Fitting a Minibinder to a Streptomyces NTF2 Family Protein

The surface we are looking at is a stretch of beta sheet, bordered by loops, on a nuclear transport factor 2 family protein from Streptomyces. A helical minibinder of 66 residues lies across it. Every structure and binding outcome you will meet here comes from a predictive model, and none has been measured.

Here is the target: MDTSSTRRRFFRTAGGVSLAAVATTAAAPPVSATGLGSQTTDGTIEPGPATDLVQRFCTAWSRLDAAELGAFFTEDATYRNIPIPGVCSGREAIQEALAGQIQVLQYTTLTVQSAVSWQNTVIATRIDSFRYTNSDHDVDLPIVGVFQLTPDFLYFTSWVDYFDLAQSEFETVG

And here is the starting binder: MKENEKKAKELLEKELEEFAKNPDSIFSFAKVLDLLIKVRKYLSDEEIKKALDRIIEIFKKKFEEQ

The two are predicted to dock like this:
């Protein structure tokens, strides 16, 4: 049958490697996202505490600090990149995975383009711009992220990213 | 009965059906989300939830893990 039809054969599944290539991503954060009509790029970001948290999280990525990023999550939160097998369960595992991702990046910037919220759910589109440490070119990766937040809008309980694996260049790191 | 509301709901349903047929790129995801934002003022809170749930289910089906 189909035994090896995909580029997934090059996965290094040391827990964090597959996550390191995926969750990173790019762009200058907006200065003010709380104002009505105050948007960052080409899309529309609904104002509110839920979309504010997502924007603060995305902005924080450019500082490349896994502990800072991990602090956005509840202790039992989950994180998943849909094109890549596996789920990170728990803040500690998430922080470790993000640390692994940061180690293979020269820089990363996450730019939210559009975001909508409903109760404690946010769906956002963004462009992630980054460069791997062993690469001489940038990657600009379109991503759809789905976030679940605590009722007080202070933490994520879930983060799921959807993107085209080939466009991330994860399987061809280098 | 509001005609703009009916048109907005019909447009959203049409675009969700088209997205479900070809959910093969992130840009097609962005198109549906941008439409939802634009027509949100014509939707009840329950209708927004239903649209978001359907979008998420289409993502899951397209990118279903093992």
């Amino acid at each position: 049958m189909d035994t090896s039809s995909t580029r997934r054969r090059f996965f290094r599944t040391a827990g964090g490697v597959s996550l390191a290539a995926v969750a990173t991503t790019a762009a200058a954060p907006p200065v003010s996202a709380t104002g009505l009509g105050s948007q960052t790029t080409d899309g529309t970001i609904e104002p509110g505490p839920a979309t504010d948290l997502v924007q603060r999280f995305c902005t924080a990525w450019s500082r490349l600090d896994a502990a800072e990023l991990g602090a956005f999550f509840t202790e039992d939160a989950t994180y998943r990149n849909i094109p890549i097998p596996g789920v990170c369960s728990g803040r500690e595992a998430i922080q470790e995975a993000l640390a692994g991702q940061i180690q293979v990046l020269q820089y990363t910037t996450l730019t939210v383009q559009s975001a909508v919220s409903w109760q404690n759910t946010v769906i956002a589109t963004r462009i992630d711009s980054f460069r791997y440490t062993n690469s001489d070119h940038d990657v600009d990766l379109p991503i759809v992220g789905v976030f679940q937040l605590t009722p007080d809008f202070l933490y994520f309980t879930s983060w799921v990213d959807y993107f085209d694996l080939a466009q991330s260049e994860f399987e061809t790191v280098g | 009965m509001k005609e703009n509301e009916k048109k907005a709901k019909e447009l959203l349903e049409k675009e969700l059906e088209e997205f479900a047929k070809n959910p093969d790129s992130i840009f097609s995801f962005a198109k549906v989300l941008d439409l939802l934002i634009k027509v949100r003022k014509y939707l009840s809170d329950e209708e927004i939830k239903k649209a978001l749930d359907r979008i998420i289910e289409i993502f899951k089906k397209k990118f279903e893990e093992q």

The target's strands present Val116, Trp118, Ile123, Val144 and Tyr162, with Glu46 and Ile82 on neighboring loops. The binder meets them with its second and third helices. Each round applies one or more mutations to the running best, initially this starting design, and is compared with it.

1. We begin with I26L + F27M + K49F, which is expected to be a weaker binder. In the starting design, Ile26 rests on the target's Pro142 to Val144, Tyr162 and Phe163, while Phe27 grazes its Pro142 and Lys49 lies against its Trp118. The variant cannot be placed reliably, so we cannot tell which change is responsible.

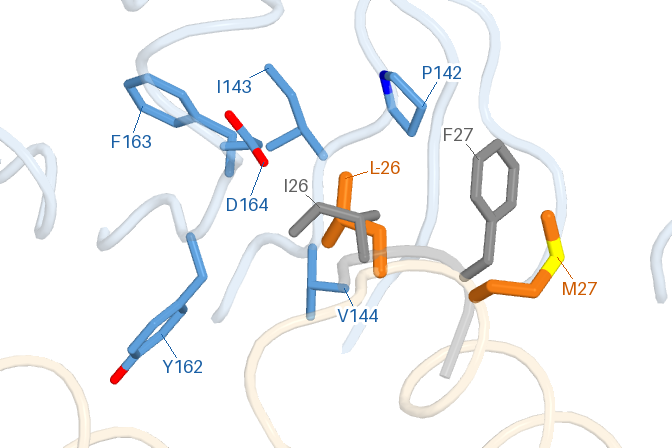
I26L and F27M are overlaid on the earlier pose near the target's Pro142, Val144 and Tyr162, with old side chains gray, new ones orange and target residues blue. Each close-up shows one of several predicted models, with close polar atoms joined by dashes; the description keeps to bonds found in a majority of the models.

2. I26W + D34Q + I37L ranks about the same as the starting design, which we keep. Besides enlarging binder residue 26, it replaces Asp34, which hydrogen-bonds to the target's Ser114, and Ile37, which touches the target's Thr44 and Val116. The new pose is uncertain, so contacts cannot explain the tie.

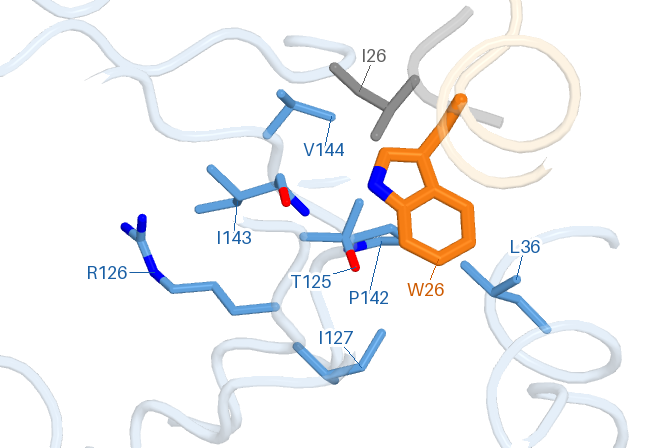
I26W is shown with the target's Thr125, Ile127, Pro142 and Val144.

3. I56V is predicted to be tolerated, with no gain to carry forward. Ile56 sits on the target's Ile123 and Val146, whereas valine, one carbon smaller, only brushes Ile123. The binder's Leu33 and Ile37 pick up contacts with the target's Ser114 and Glu46, perhaps offsetting the loss.

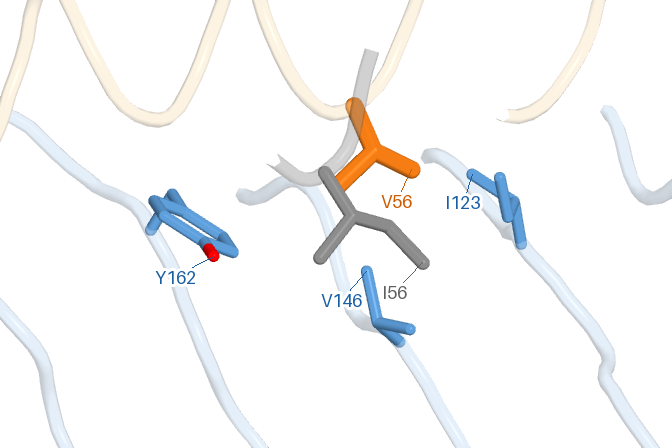
I56V is shown with the target's Ile123, Val146 and Tyr162.

4. F27E + D34L is predicted to strengthen binding greatly and becomes the running best. Phe27 hardly reached the target, and Glu27 makes no lasting contact. Leu34 trades the aspartate's hydrogen bond to the target's Ser114 for packing against its Thr41, Val116 and Thr125. The binder shifts, bringing its Ile37 and Arg40 onto the target's Trp118. Leucine plausibly suits this partly nonpolar patch better than a charge does, though the two mutations share the credit.

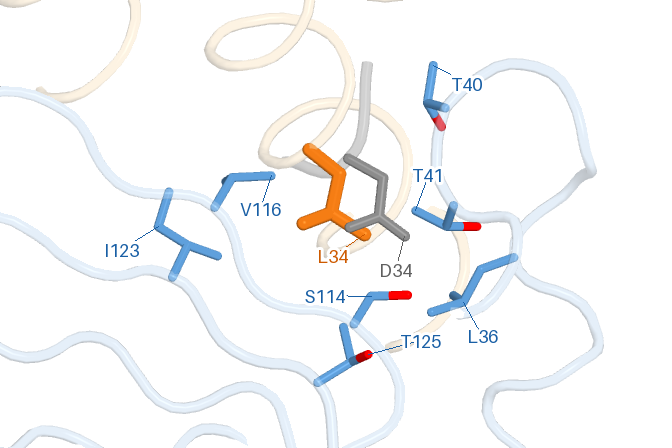
D34L is shown near the target's Thr41, Ser114, Val116 and Thr125, with the old binder overlaid on the new pose.

5. With E27T the ranking is essentially unchanged, and Glu27 stays. Neither side chain keeps steady contact with the target, which suggests that the previous gain did not depend on having glutamate in particular here.

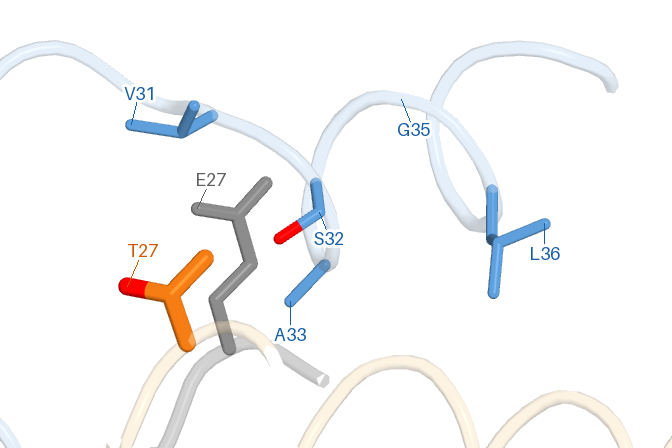
E27T is shown with the target's Val31, Ser32, Ala33 and Leu36.

6. I26L + I48A + K49D is expected to be a much weaker binder. In the running best, Ile26 touches the target's Val144 and Tyr162, Ile48 leans on its Trp118, and Lys49 skims the same ring. No dependable pose emerges for the variant. Shortening two side chains beside the tryptophan may strip away its cover, but the change at binder position 26 could also contribute.

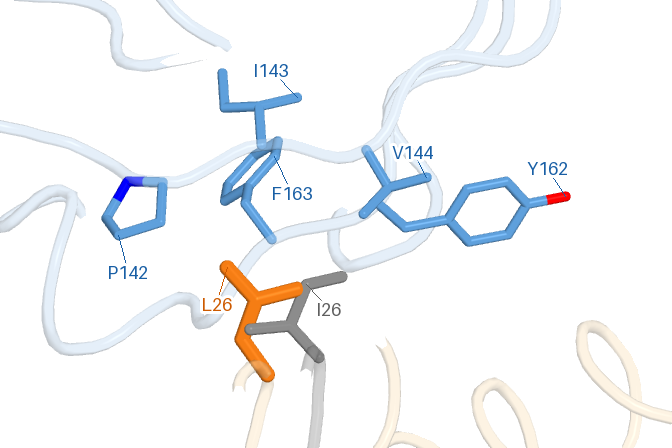
I26L is shown with the target's Pro142, Val144, Tyr162 and Phe163.

7. I48V ranks lower than the running best. Valine still touches the target's Trp118, as isoleucine does, so the contacts alone do not explain the drop. One reasonable inference is that the smaller side chain covers the indole ring less fully.

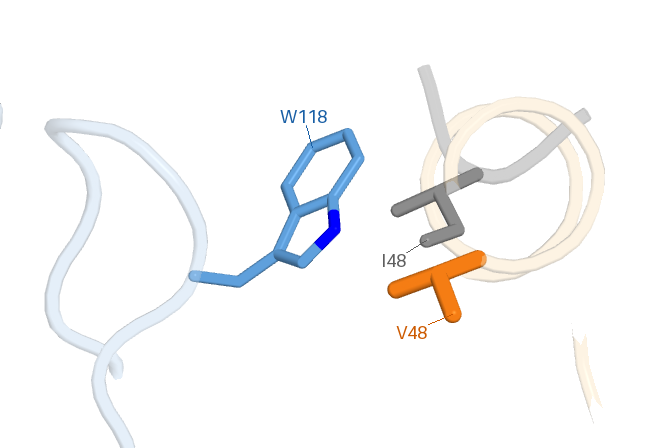
I48V is shown beside the target's Trp118.

8. L34N + R40K + K60E ranks far worse. Asn34 exchanges leucine's packing for hydrogen bonds to the target's Ser114 and Asp42 backbone. Lys40 preserves arginine's salt bridge to the target's Glu46, and Glu60 hydrogen-bonds to its Tyr162. The binder moves, pulling its Ile26 and Phe29 off that tyrosine and its Ile37 off the target's Trp118. The new polar contacts apparently do not repay the lost packing, although no single mutation is isolated.

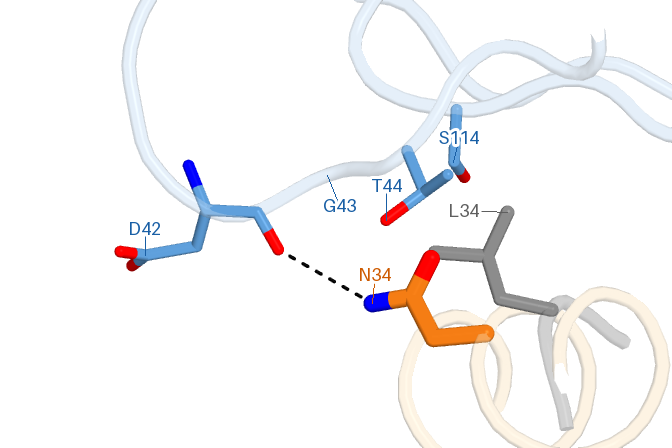
L34N is shown near the target's Asp42, Thr44 and Ser114, with the old binder overlaid on the new pose.

9. I48L is predicted to be very damaging. Leucine has the same atoms as isoleucine, branched differently, and it too touches the target's Trp118. But the pose shifts: the binder's Ile37 loses that ring, its Asp45 loses a hydrogen bond to it, and its Leu34 leaves the target's Val116. Shape seems to matter here as well as hydrophobicity.

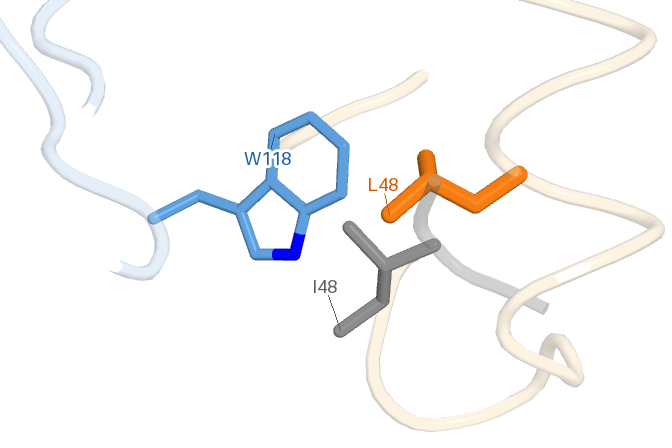
I48L is shown beside the target's Trp118.

10. D45M is predicted to weaken binding sharply. Asp45, on the binder's third helix, hydrogen-bonds to the target's Trp118 and Gln119 and also lies against the tryptophan. Methionine is a poor hydrogen-bond partner, and the variant has no trustworthy pose, so the aspartate probably helps locate this end of the helix.

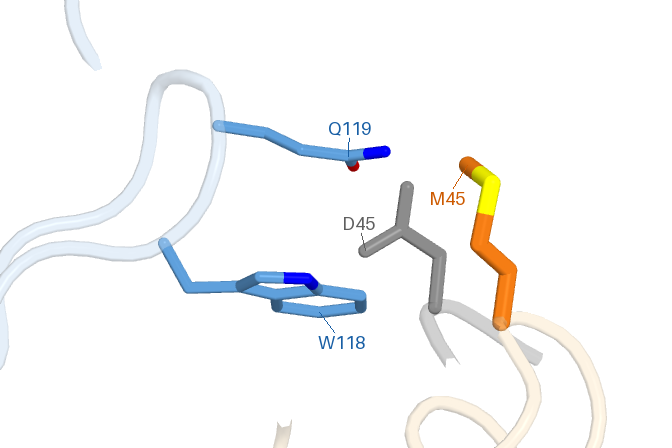
D45M is shown with the target's Trp118 and Gln119.

11. F29L ranks much lower. Phe29 reaches from the binder's second helix to the target's Val144 and Tyr162, and with leucine there the binder's placement becomes uncertain. Given the side chains around it in this design, the aromatic ring may fill space that leucine cannot.

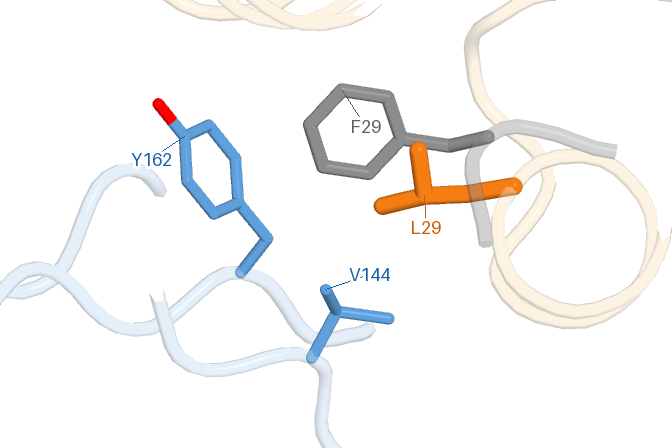
F29L is shown with the target's Val144 and Tyr162.

12. K60E, now on its own, is predicted to be advantageous and joins the running best. Lys60 touched the target's Ile82 but put a positive charge near its Arg80. Glutamate retains the Ile82 contact, packs against the target's Tyr162 and hydrogen-bonds to it. Relief of the repulsion and the added bond are both likely contributors. Notice that this same mutation was part of the poorly ranked combination in round 8.

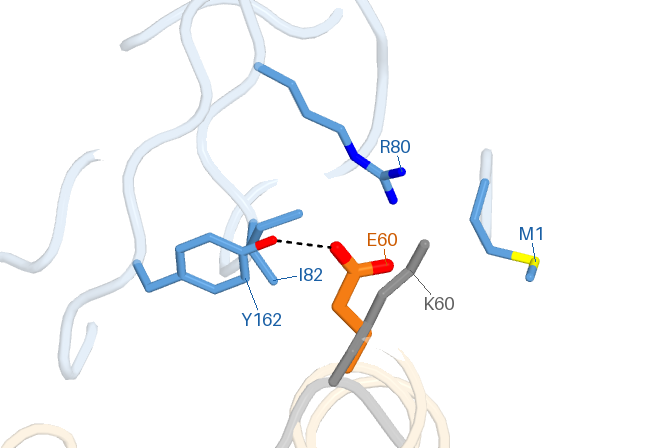
K60E is shown with the target's Arg80, Ile82 and Tyr162.

13. F59L is expected to be a far weaker binder. Phe59 rests on the target's Tyr162, and leucine reaches both that residue and Val144, which sounds like a gain. Yet the binder shifts, and its Phe29, Leu34 and Ile37 lose the target's Tyr162, Val116 and Trp118, respectively. In this setting, the cost seems to come from disturbed packing elsewhere.

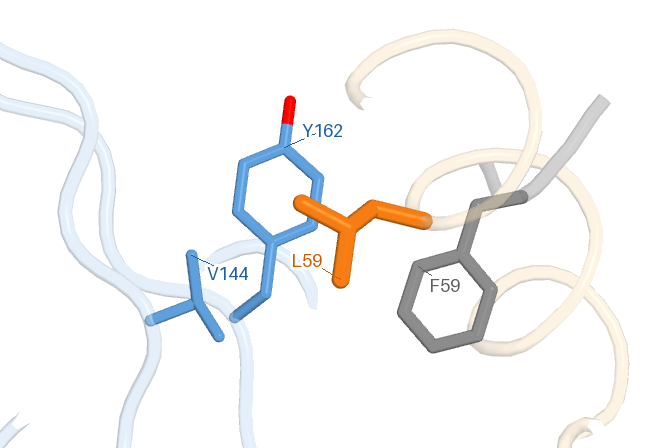
F59L is shown with the target's Val144 and Tyr162.

14. F29Q + L52F + F59L ranks higher, and all three mutations are carried forward. Leu52 only grazed the target's Trp118, Thr121 and Ile123, whereas Phe52 packs against them and against Val116 and Ser117. Gln29 keeps the target's Val144 but gives up Tyr162, while Leu59 touches both. In the shifted pose, the binder's Leu33 gains the target's Ser114 and Val116, and its Leu34 moves to the target's Thr44. Replacing either phenylalanine with leucine alone was predicted to be very damaging, so context matters. Perhaps the new ring supports a pose that needs less bulk at binder positions 29 and 59, but it is not tested separately.

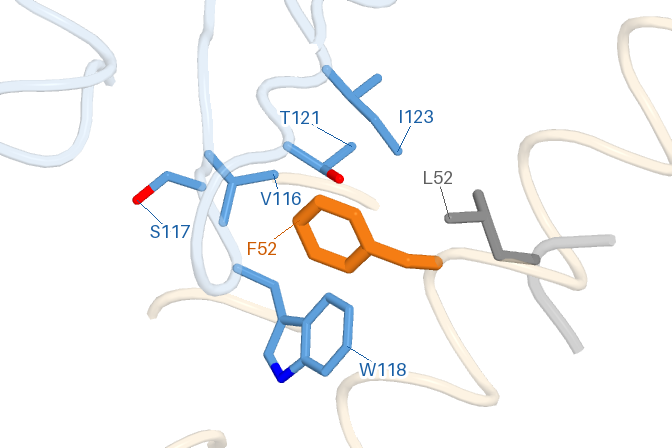
L52F is shown with the target's Val116, Ser117, Trp118, Thr121 and Ile123.

15. R40K leaves predicted binding about where it was, and Arg40 stays. Lysine reproduces both the salt bridge to the target's Glu46 and the hydrogen bond to its Ser117 backbone, so either positive side chain appears to serve. That makes L34N the main suspect in round 8, although the surrounding design has since changed.

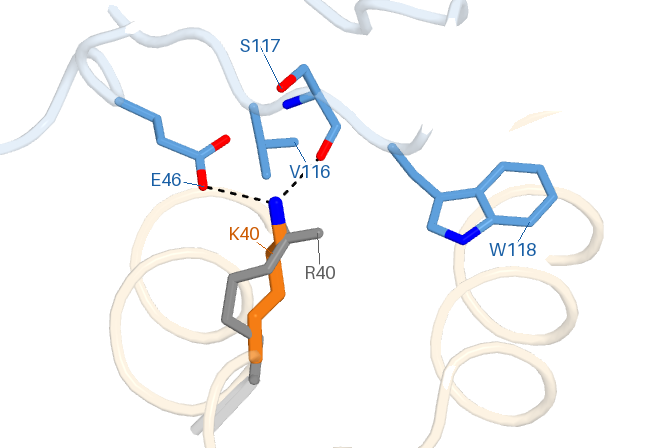
R40K is shown with the target's Glu46, Val116, Ser117 and Trp118.

16. I48Y + K49R + Q66A is predicted to weaken binding substantially. Tyr48 and Arg49 still touch the target's Trp118, and the tyrosine adds a hydrogen bond to its Ser117 backbone. However, the pose changes and the binder's Arg40 loses its salt bridge to the target's Glu46. At the binder's tail, Ala66 gives up glutamine's hydrogen bonds to the backbone of the target's Phe163 and Leu165. Crowding near the tryptophan, a loosened tail, or both could be responsible.

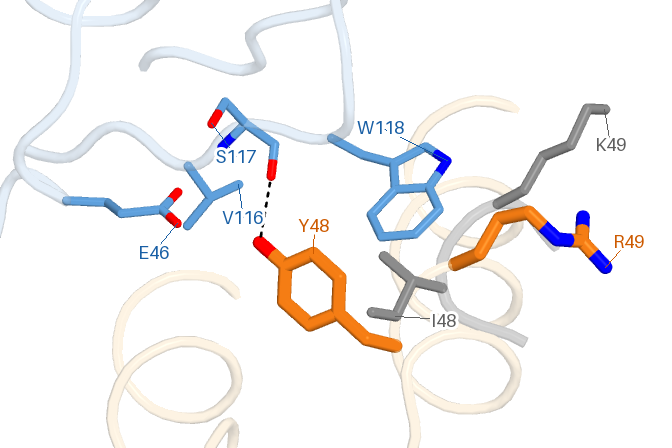
I48Y and K49R are shown with the target's Glu46, Ser117 and Trp118.

17. D24N is predicted to be tolerated and is not adopted. This binder loop position has no steady contact with the target as either aspartate or asparagine, which fits the indifference to its charge.

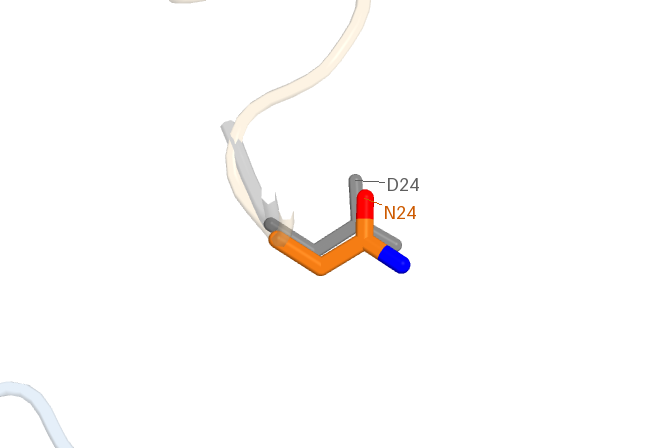
D24N is shown with no target residue close enough to be drawn.

18. F52L + F63K ranks far below the running best. It shrinks Phe52, which spans the target's strands around Trp118 and Ile123, and puts a charge in place of Phe63, which lies on the target's Tyr162, Phe163 and Asp164. The variant has no reliable pose. Losing aromatic packing at both sites is a plausible cause, but we cannot divide the cost between them.

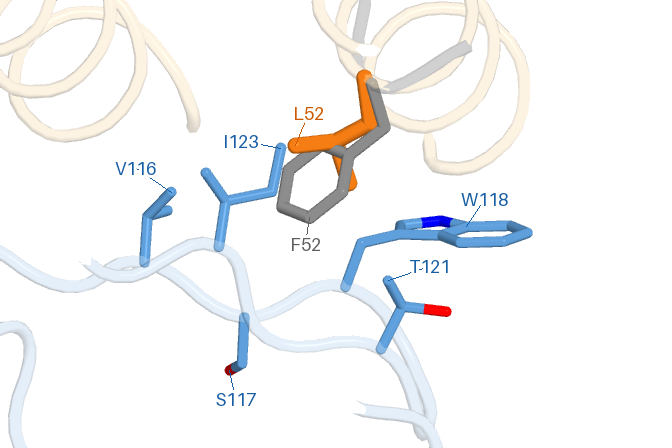
F52L is overlaid on the earlier pose near the target's Val116, Trp118 and Ile123.

The best design overall is the one from round 14, carrying F27E + F29Q + D34L + L52F + F59L + K60E. It ranks far above the start, and its interface is predicted with confidence.

Here is its sequence: MKENEKKAKELLEKELEEFAKNPDSIESQAKVLLLLIKVRKYLSDEEIKKAFDRIIEILEKKFEEQ

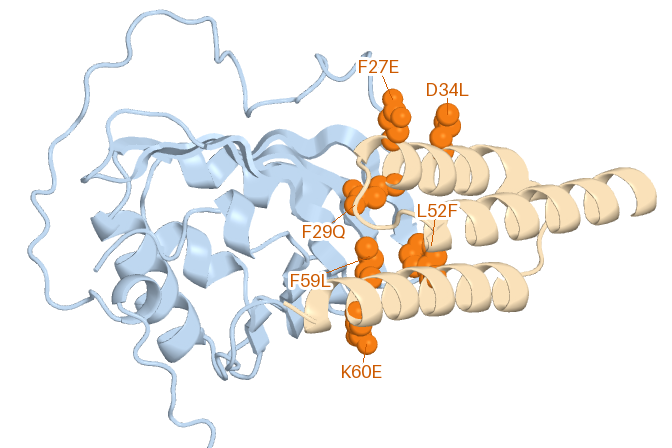
The whole final complex is shown with the target pale blue, the binder pale orange and the side chains that differ from the start as orange spheres.

So what does this target want? The predictions favor nonpolar cover across its sheet, supplied by the binder's Leu33, Ile37, Phe52 and Ile56, with Leu34 alongside. Around the target's Trp118, they favor isoleucine at binder position 48, where valine and leucine both rank worse, and a hydrogen-bonding aspartate at 45. The target's Glu46 is well matched by arginine or lysine at binder position 40.

At the other end, the predictions favor glutamate over lysine at binder position 60, near the target's Arg80 and Tyr162. The binder's Phe63 and Gln66 also make contacts here and look worth keeping, though neither is changed alone. Gln29 and Leu59 are supported only as a set with Phe52, while binder positions 24 and 27 accept the polar swaps tried.

The things to avoid, on these predictions, are reshaping the packing at the target's Trp118 from binder position 48, trading nonpolar contact for hydrogen bonds at binder position 34, and shrinking an interface phenylalanine in isolation. Above all, judge a mutation by what happens across the interface, because a side chain can keep its own contacts while the rest of the binder loses theirs.